Side-chain substitutions in an antibody Fv against mosquito acylphosphatase

The target is acylphosphatase from Culicidae: MGVQDVQDHVPVQCDFEIFGQVQGCGFTKHCRDNCIALGIKGWVKNSKQGTIMGKMQGAKADVNKMVEWLSKTGSPGCKIDKAEFTNWGTLSRFAFTDFAIRF

The starting Fv, numbered sequentially along each chain, is: VH: QVQLQQSGAEVKKPGESLKISCKGSGYDFDSLNIGWVRQMPGKGLEWMGIIISFLDIIRYSPSFQGQVTISADKSISTAYMQWSSLKASDTAMYYCARAKTIIRYTRELTITGYFDIWGQGTMVTVSS VL: DIQMTQSPSTLSASVGDRVTITCRASQSIGNSLAWYQQKPGKAPKLLIYQYSNLQSGVPSRFSGSESGTEFTLTISSLQPDDFATYYCQQYEYSPLTFGQGTKLEIK

Predicted complex (target, then binder):
């Protein structure tokens, strides 16, 4: 493990909410698939308010990759107006074993 | 339960340096986000700045940019505020507080939040 | 910068009274409003966040509401412990800004 990379492997969590034209474009599926590929645990759903919301737990570097995707890219055909990230913290234990779409 | 313990009161002369501390306990300080708030004698609350220690991000109120330095030492769960040269007008109570932050991405990244746990305050008196 | 204007500056009331304190934002801040209580010589204490959510441990006699850019803190039946200074704070925009405070005094 490289000395400069220690902070990048720290387990972290945050909650997210994505605003815009983001439902009905496969956003939750793409989010899940990307999180699984990065070893990120948690969940994502379509909210009743028309947003995408969820929680992610993973290595700091991997969570930051998802932050970039959630804030700038999203799934094909979506329009992201803003992204909010809250409840940032470090973890000693993951609360989830997988990444799931919730309904 | 999270607690914030601040360093003790300070009596200083103009031109002296000062570093005050805010130590978190009962919580992994690496995940603590700490805001600093000034209260001048008999006055209201003024936000000075915030550090998001996990992300190594510091933001200052424009009113305090360049006048203080906010920092943290994650290994001892402690945040700091520092002056290089105190002025009589720096006489005030200084609070640290845990911030519940919102990081927003629109055109740019912004950081806001509210303060759910407060330190007891550090009174700083600067007089000749 | 968002200016938060509290009214009144000072309020005298008796135990058992229903009191209201208002805070007006200079522009829309959505729901991003917190209320704090501060007693002399003590640190502020969070009462309410997201304009209406009571912080854990805050008595149910405290409540918050909004109408546009005007936010209201209500104490339904004033207790001796409630005599303090109250501050609102917006957190929709940086820099974070507080109202100037409302001092609630015993009549």
């Amino acid at each position: 493990m490289g000395v400069q990379d220690v902070q990048d492997h720290v387990p972290v969590q945050c909650d997210f909410e994505i605003f815009g034209q983001v439902q009905g474009c496969g956003f939750t599926k793409h989010c899940r698939d990307n999180c699984i590929a990065l070893g990120i645990k948690g969940w994502v759903k379509n909210s009743k308010q028309g947003t995408i919301m969820g929680k992610m737990q993973g290595a700091k570097a991997d969570v930051n990759k998802m932050v970039e995707w959630l804030s700038k890219t999203g799934s094909p055909g979506c329009k992201i107006d803003k992204a909010e990230f809250t409840n940032w913290g470090t973890l000693s234990r993951f609360a989830f074993t997988d990444f799931a779409i919730r309904f | 339960q999270v607690q914030l313990q601040q360093s003790g009161a300070e009596v200083k002369k103009p031109g002296e340096s000062l570093k005050i501390s805010c130590k978190g306990s009962g919580y992994d300080f690496d995940s603590l986000n700490i805001g600093w708030v000034r209260q001048m004698p008999g006055k209201g609350l003024e936000w000075m700045g915030i550090i998001i220690s996990f992300l190594d991000i510091i933001r200052y109120s424009p009113s305090f940019q360049g006048q203080v330095t906010i920092s943290a030492d994650k290994s001892i769960s402690t945040a700091y505020m520092q002056w290089s040269s105190l002025k009589a007008s720096d006489t005030a109570m200084y609070y640290c507080a845990r911030a519940k932050t919102i990081i927003r991405y629109t055109r740019e990244l912004t950081i806001t939040g509210y303060f759910d746990i407060w330190g007891q305050g550090t009174m700083v008196t600067v007089s000749s | 910068d968002i200016q938060m204007t509290q009214s009144p500056s000072t309020l005298s009331a008796s135990v058992g009274d229903r009191v209201t304190i208002t805070c007006r934002a200079s522009q829309s801040i959505g729901n991003s409003l917190a209320w704090y209580q501060q007693k002399p010589g003590k640190a502020p204490k969070l009462l309410i966040y997201q304009y209406s959510n009571l912080q854990s441990g805050v008595p149910s006699r405290f409540s918050g509401s909004e109408s546009g850019t005007e936010f209201t803190l209500t104490i339904s039946s004033l207790q001796p412990d409630d005599f303090a200074t109250y501050y609102c704070q917006q957190y929709e925009y940086s820099p974070l800004t507080f109202g100037q405070g409302t001092k609630l005094e015993i009549k």

All structures and binding effects described here are computed predictions, not experimental measurements.

Step 1. Relative to the starting design, heavy F54W with Y105R makes the predicted interaction much weaker. Heavy Phe54, in CDR-H2, originally rests against target Val12, Trp88 and Thr90. Heavy Tyr105, in CDR-H3, lies against target Val67, Ser71 and Phe85 and shares a backbone hydrogen bond with Ala83. The variant cannot be placed reliably on the target, so its contacts are unknown. Either a larger ring or a new charge may suit these uncharged patches poorly, and neither is kept.

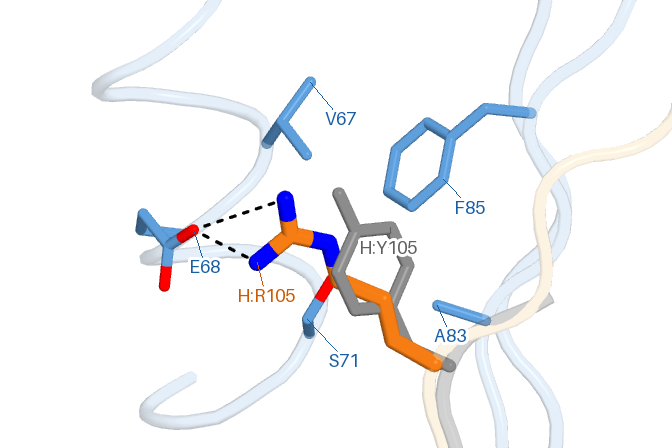
Heavy Y105R, with the old side chain in gray, the new one in orange, and target Val67, Glu68, Ser71, Ala83 and Phe85 in blue. In every panel, a dashed line is a polar contact in that particular model; the text goes by what most predictions agree on, which may be fewer bonds.

Step 2. Heavy S31G with L55N leaves the Fv an about equally good predicted binder. In CDR-H1, glycine gives up the serine's contact with target Gly89. In CDR-H2, asparagine only grazes target Asn64 and Trp88, whereas leucine sits against the tryptophan. Heavy Phe54 also loses target Thr90, while heavy Arg104 gains packing against target Lys82. The lost contacts appear dispensable or compensated, and the starting design stays.

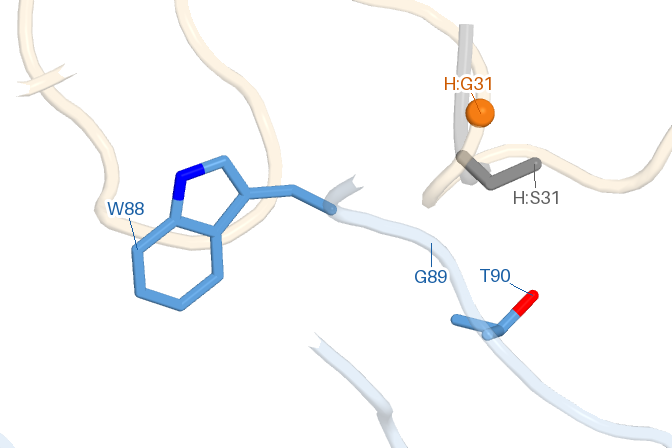
Heavy S31G beside target Trp88, Gly89 and Thr90.

Step 3. For heavy L55T with I102F, the forecast is much worse binding. Heavy Leu55 originally meets target Trp88, and heavy Ile102, in CDR-H3, lies across Glu84 and Thr86 on a target strand. Threonine offers less nonpolar surface and phenylalanine needs more room, but without a dependable model of the complex, the cause remains open. Both are discarded.

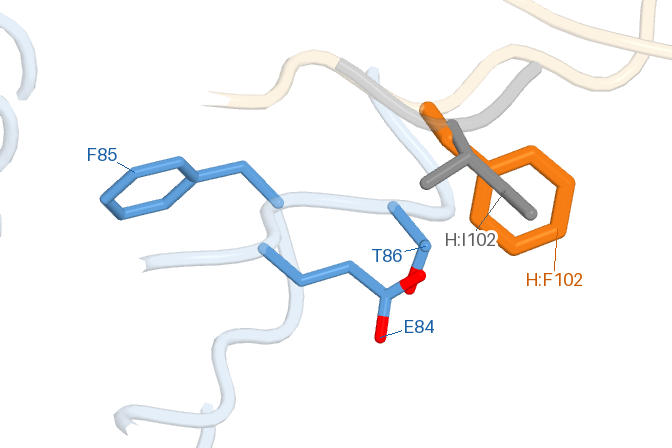
Heavy I102F beside target Glu84, Phe85 and Thr86.

Step 4. With heavy D28L and R104T, the Fv is predicted to be on par with the starting design. Heavy position 28, in CDR-H1, makes no lasting target contact with either side chain. Heavy Arg104, in CDR-H3, forms a salt bridge with target Glu84 but also approaches the positive Lys82. Threonine touches both residues without carrying a charge, so relief of repulsion may offset the lost bridge. Neither substitution is carried forward.

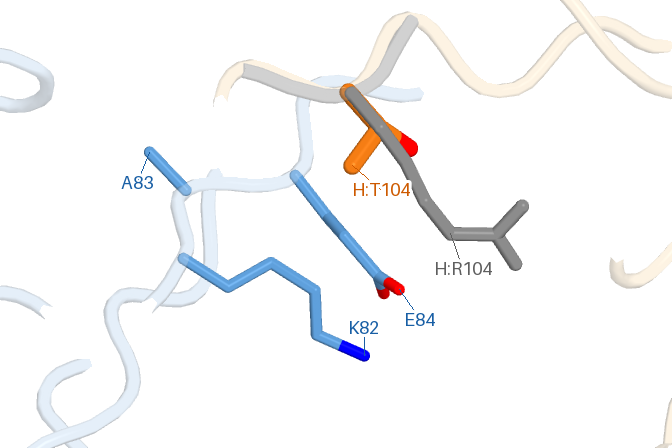
Heavy R104T beside target Lys82, Ala83 and Glu84.

Step 5. Relative to the starting design, heavy T101I makes the predicted interaction stronger. Threonine at this CDR-H3 position only skims target Phe85, Thr86 and Asn87, whereas isoleucine settles against Trp88. Covering the indole ring with a nonpolar side chain plausibly explains the gain. Heavy Leu55 also reaches target Lys60, while heavy Asp30 and Ser31 lose their contacts with target Thr90 and Gly89. This becomes the best design so far.

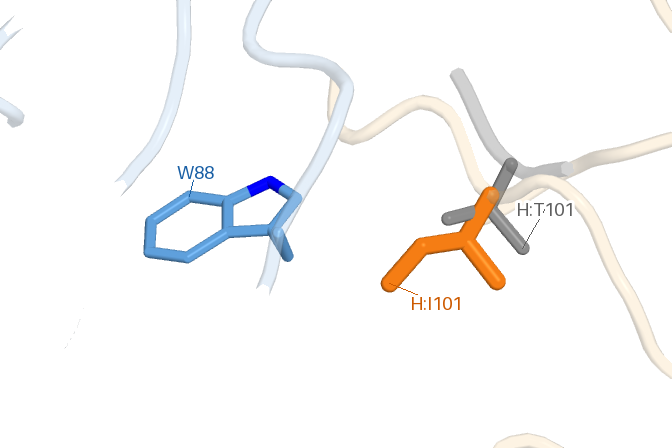
Heavy T101I beside target Trp88.

Step 6. Heavy R104M leaves the Fv a much weaker predicted binder than the best design so far. Methionine still lies against target Glu84 but cannot form the salt bridge. Further away, heavy Phe54 loses target Gly89 and Thr90, and heavy Leu55 loses target Lys60. Because threonine is tolerated in step 4, lost charge may be only part of the explanation: a long nonpolar side chain may also be ill suited to this charged patch. Arginine stays.

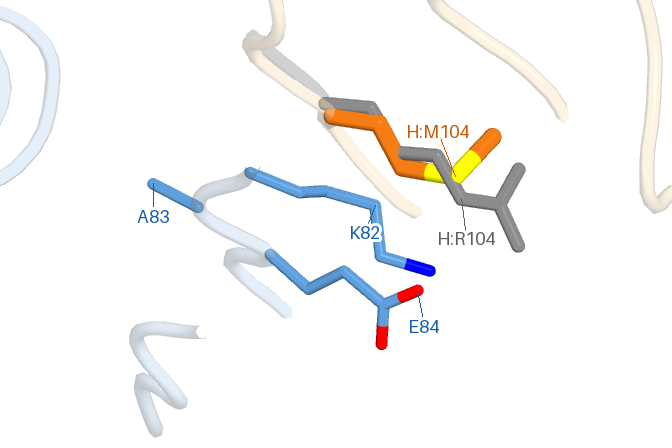
Heavy R104M beside target Lys82, Ala83 and Glu84.

Step 7. For heavy N33M with I103V, the forecast is much better binding. In CDR-H1, heavy Asn33 hardly reaches target Trp88, but the longer, nonpolar methionine packs against it. In CDR-H3, valine preserves isoleucine's backbone hydrogen bond to target Phe85 and its contacts with Phe85 and Trp88. Fuller enclosure of the tryptophan is a reasonable explanation, although this step cannot separate the two substitutions. Both join T101I in the best design so far.

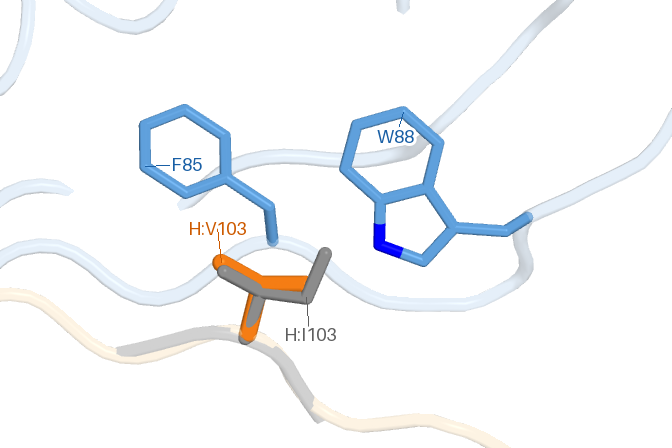
Heavy I103V beside target Phe85 and Trp88.

Step 8. With heavy R104F, the Fv is expected to be a far poorer binder than the best design so far. The ring keeps contact with target Glu84, but the salt bridge disappears. As with methionine, a large hydrophobic group probably screens the carboxylate from water without offering a polar partner. The substitution is dropped.

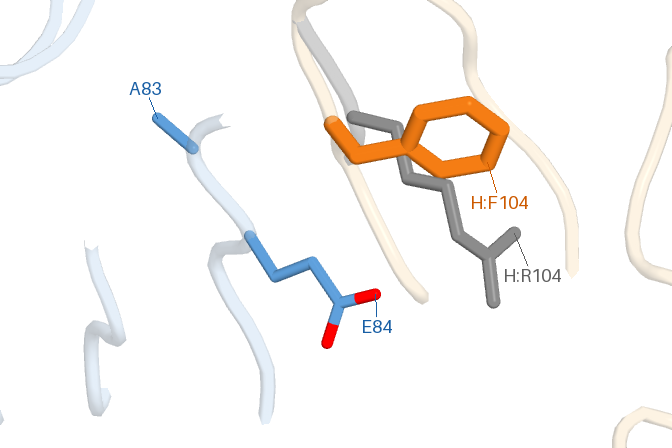
Heavy R104F beside target Ala83 and Glu84.

Step 9. Relative to the best design so far, heavy D56Y makes the predicted interaction neither stronger nor weaker. The CDR-H2 aspartate forms a salt bridge with target Lys60, and tyrosine instead leans against that residue. Lysine has both a charged tip and a hydrocarbon stem, so the two kinds of contact may be of similar value. Aspartate is retained.

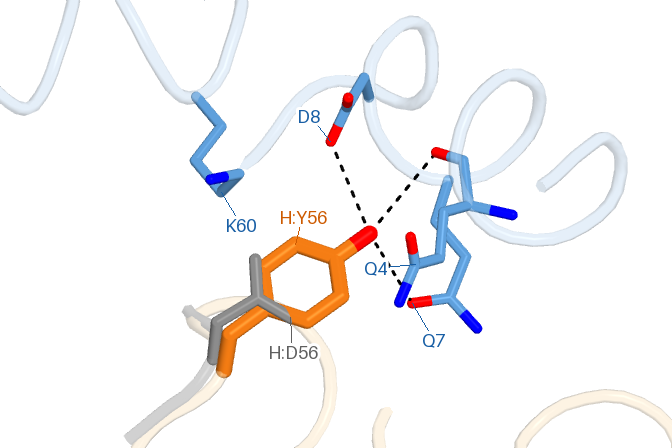
Heavy D56Y with target Gln4, Gln7, Asp8 and Lys60.

Step 10. Heavy M33N with I101V leaves the Fv a much weaker predicted binder. The restored asparagine only brushes target Trp88, while valine still meets the ring with one carbon fewer than isoleucine. Heavy Phe54 gains a backbone hydrogen bond to target Lys60 but loses Gly89 and Thr90, and heavy Leu55 parts from target Lys60. Thinner packing around the tryptophan is a likely cause, to which either substitution could contribute. Neither is kept.

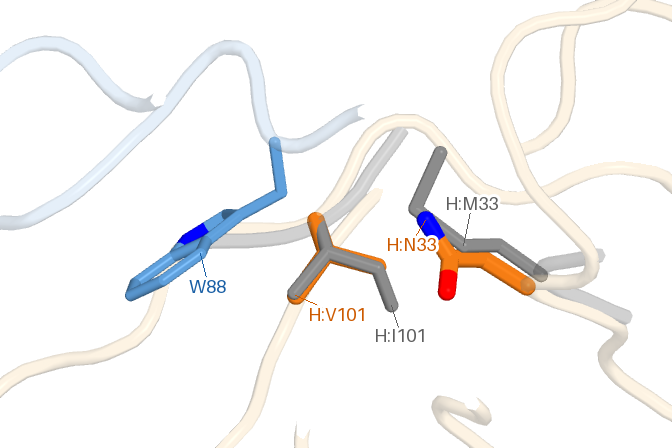
Heavy I101V and M33N beside target Trp88.

Step 11. For heavy I101N with Y105R, the forecast is much worse binding. Asparagine abandons target Trp88 and makes only glancing contact with Phe85 and Thr86. Arginine keeps the tyrosine's current contacts with target Ser71 and Lys72 and its backbone bond to Ala83. It adds a salt bridge to target Glu68, but brings positive charge close to Lys72. The lost packing, the repulsion or both may outweigh the new bridge, and the pair is discarded.

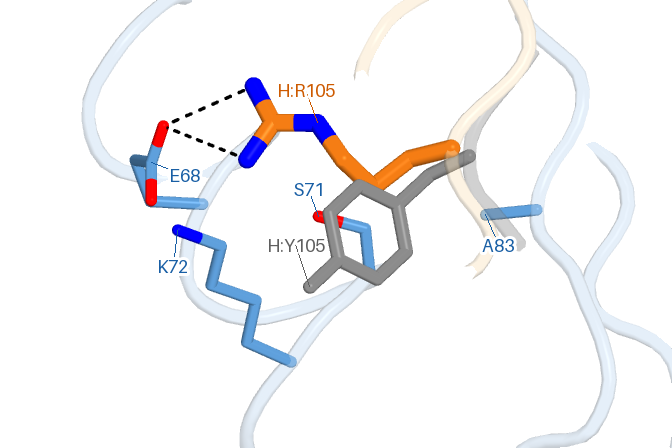
Heavy Y105R with target Glu68, Ser71, Lys72 and Ala83.

Step 12. With heavy D30A, the Fv is predicted to be on par with the best design so far. Aspartate and alanine alike make only marginal contact with target Thr90, which suggests that this CDR-H1 carboxylate contributes little. The substitution is not adopted.

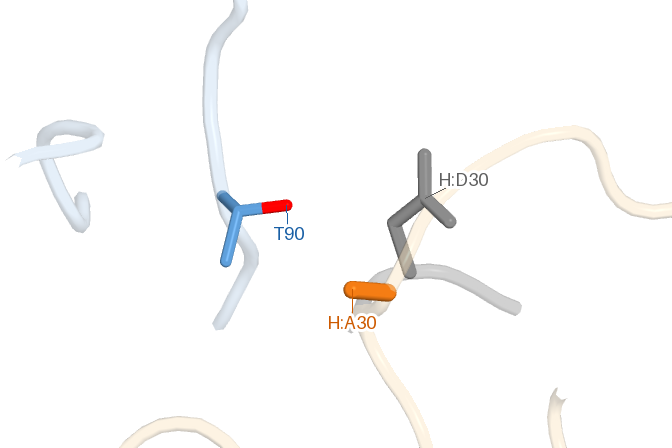
Heavy D30A beside target Thr90.

Step 13. Relative to the best design so far, heavy M33Y makes the predicted interaction much weaker. Tyrosine forms a hydrogen bond to the backbone of target Trp88 in place of methionine's packing against that residue. Heavy Phe54 gains a backbone hydrogen bond to target Lys60, and light Glu92 gains a salt bridge to target Lys82, yet these do not compensate. A flexible nonpolar chain seems to fit the tryptophan better than a rigid ring does, and methionine stays.

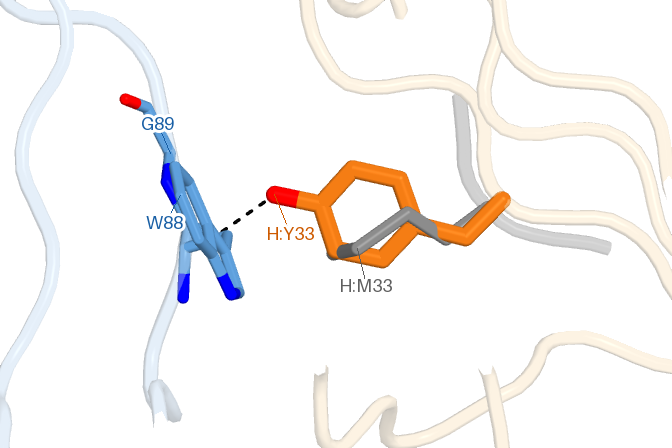
Heavy M33Y beside target Trp88 and Gly89.

Step 14. Heavy V103M with T106W leaves the Fv a weaker predicted binder. Methionine retains the backbone bond to target Phe85 and the packing against Phe85 and Trp88. Further along CDR-H3, tryptophan meets target Lys82 as threonine does. The contacts therefore do not explain the loss, although replacing two beta-branched residues with bulkier ones might disfavor an extended backbone. Neither is kept.

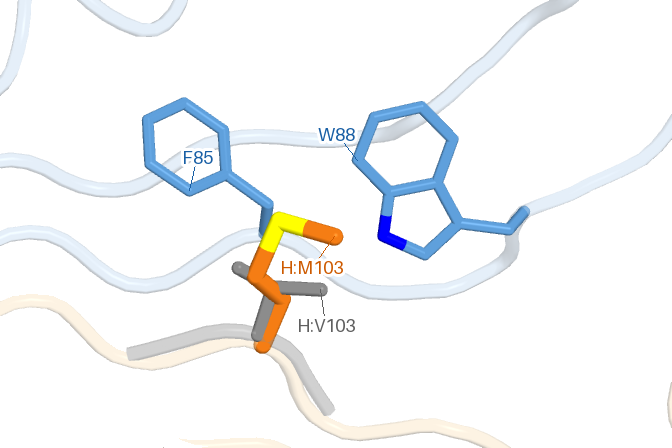
Heavy V103M beside target Phe85 and Trp88.

Step 15. For heavy V103I with T106S, the forecast is essentially unchanged binding. Isoleucine keeps the backbone bond to target Phe85 and the contact with Trp88, though it no longer packs against Phe85, and serine still meets target Lys82. Tolerance of isoleucine suggests that N33M supplies much of the gain in step 7, but the accompanying T106S prevents a clean test. The best design so far is unchanged.

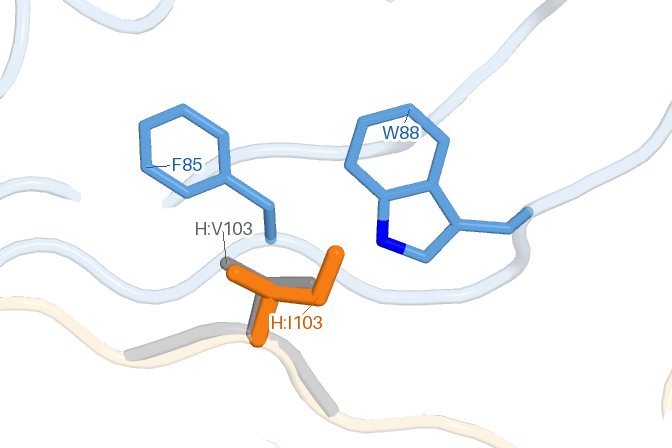
Heavy V103I beside target Phe85 and Trp88.

The best design overall carries heavy N33M, T101I and I103V, has a confidently modelled interface, and is predicted to bind much better than the starting Fv: VH: QVQLQQSGAEVKKPGESLKISCKGSGYDFDSLMIGWVRQMPGKGLEWMGIIISFLDIIRYSPSFQGQVTISADKSISTAYMQWSSLKASDTAMYYCARAKIIVRYTRELTITGYFDIWGQGTMVTVSS VL: DIQMTQSPSTLSASVGDRVTITCRASQSIGNSLAWYQQKPGKAPKLLIYQYSNLQSGVPSRFSGSESGTEFTLTISSLQPDDFATYYCQQYEYSPLTFGQGTKLEIK

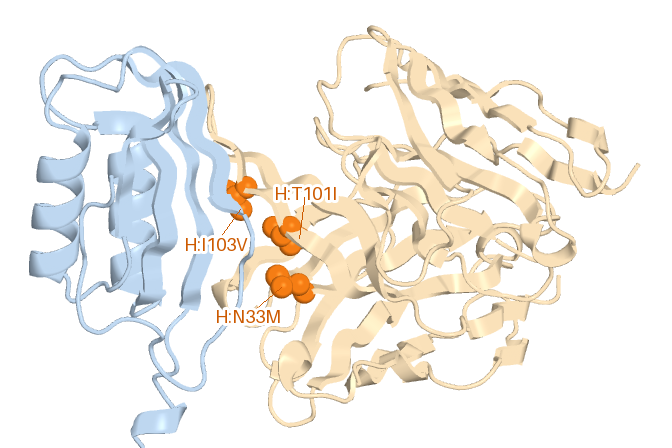
The whole final complex, with the target in pale blue, the binder in pale orange, and side chains that differ from the start as orange spheres.

The predictions favor, above all, a binder that surrounds target Trp88 with nonpolar side chains. Heavy position 33 does best with methionine, 101 with isoleucine, and 103 with valine or probably isoleucine, while heavy Phe54 and Leu55 complete the cluster. Designs with asparagine or tyrosine at heavy 33, or threonine or asparagine at heavy 101, fare worse.

Beside this cluster, the favored design pairs CDR-H3 with a target strand, through backbone hydrogen bonds from heavy Val103 and Tyr105 to target Phe85 and Ala83. Heavy position 104 suits arginine, facing target Glu84, and may accept a small polar threonine, but methionine and phenylalanine are best avoided. Heavy Y105R, F54W, L55T, I101V, I102F, V103M and T106W warrant caution, although each appears only within an unfavorable pair. The predictions allow more freedom at heavy positions 28, 30, 31 and 56, and they do not reward new polar contacts that come at the expense of packing around target Trp88.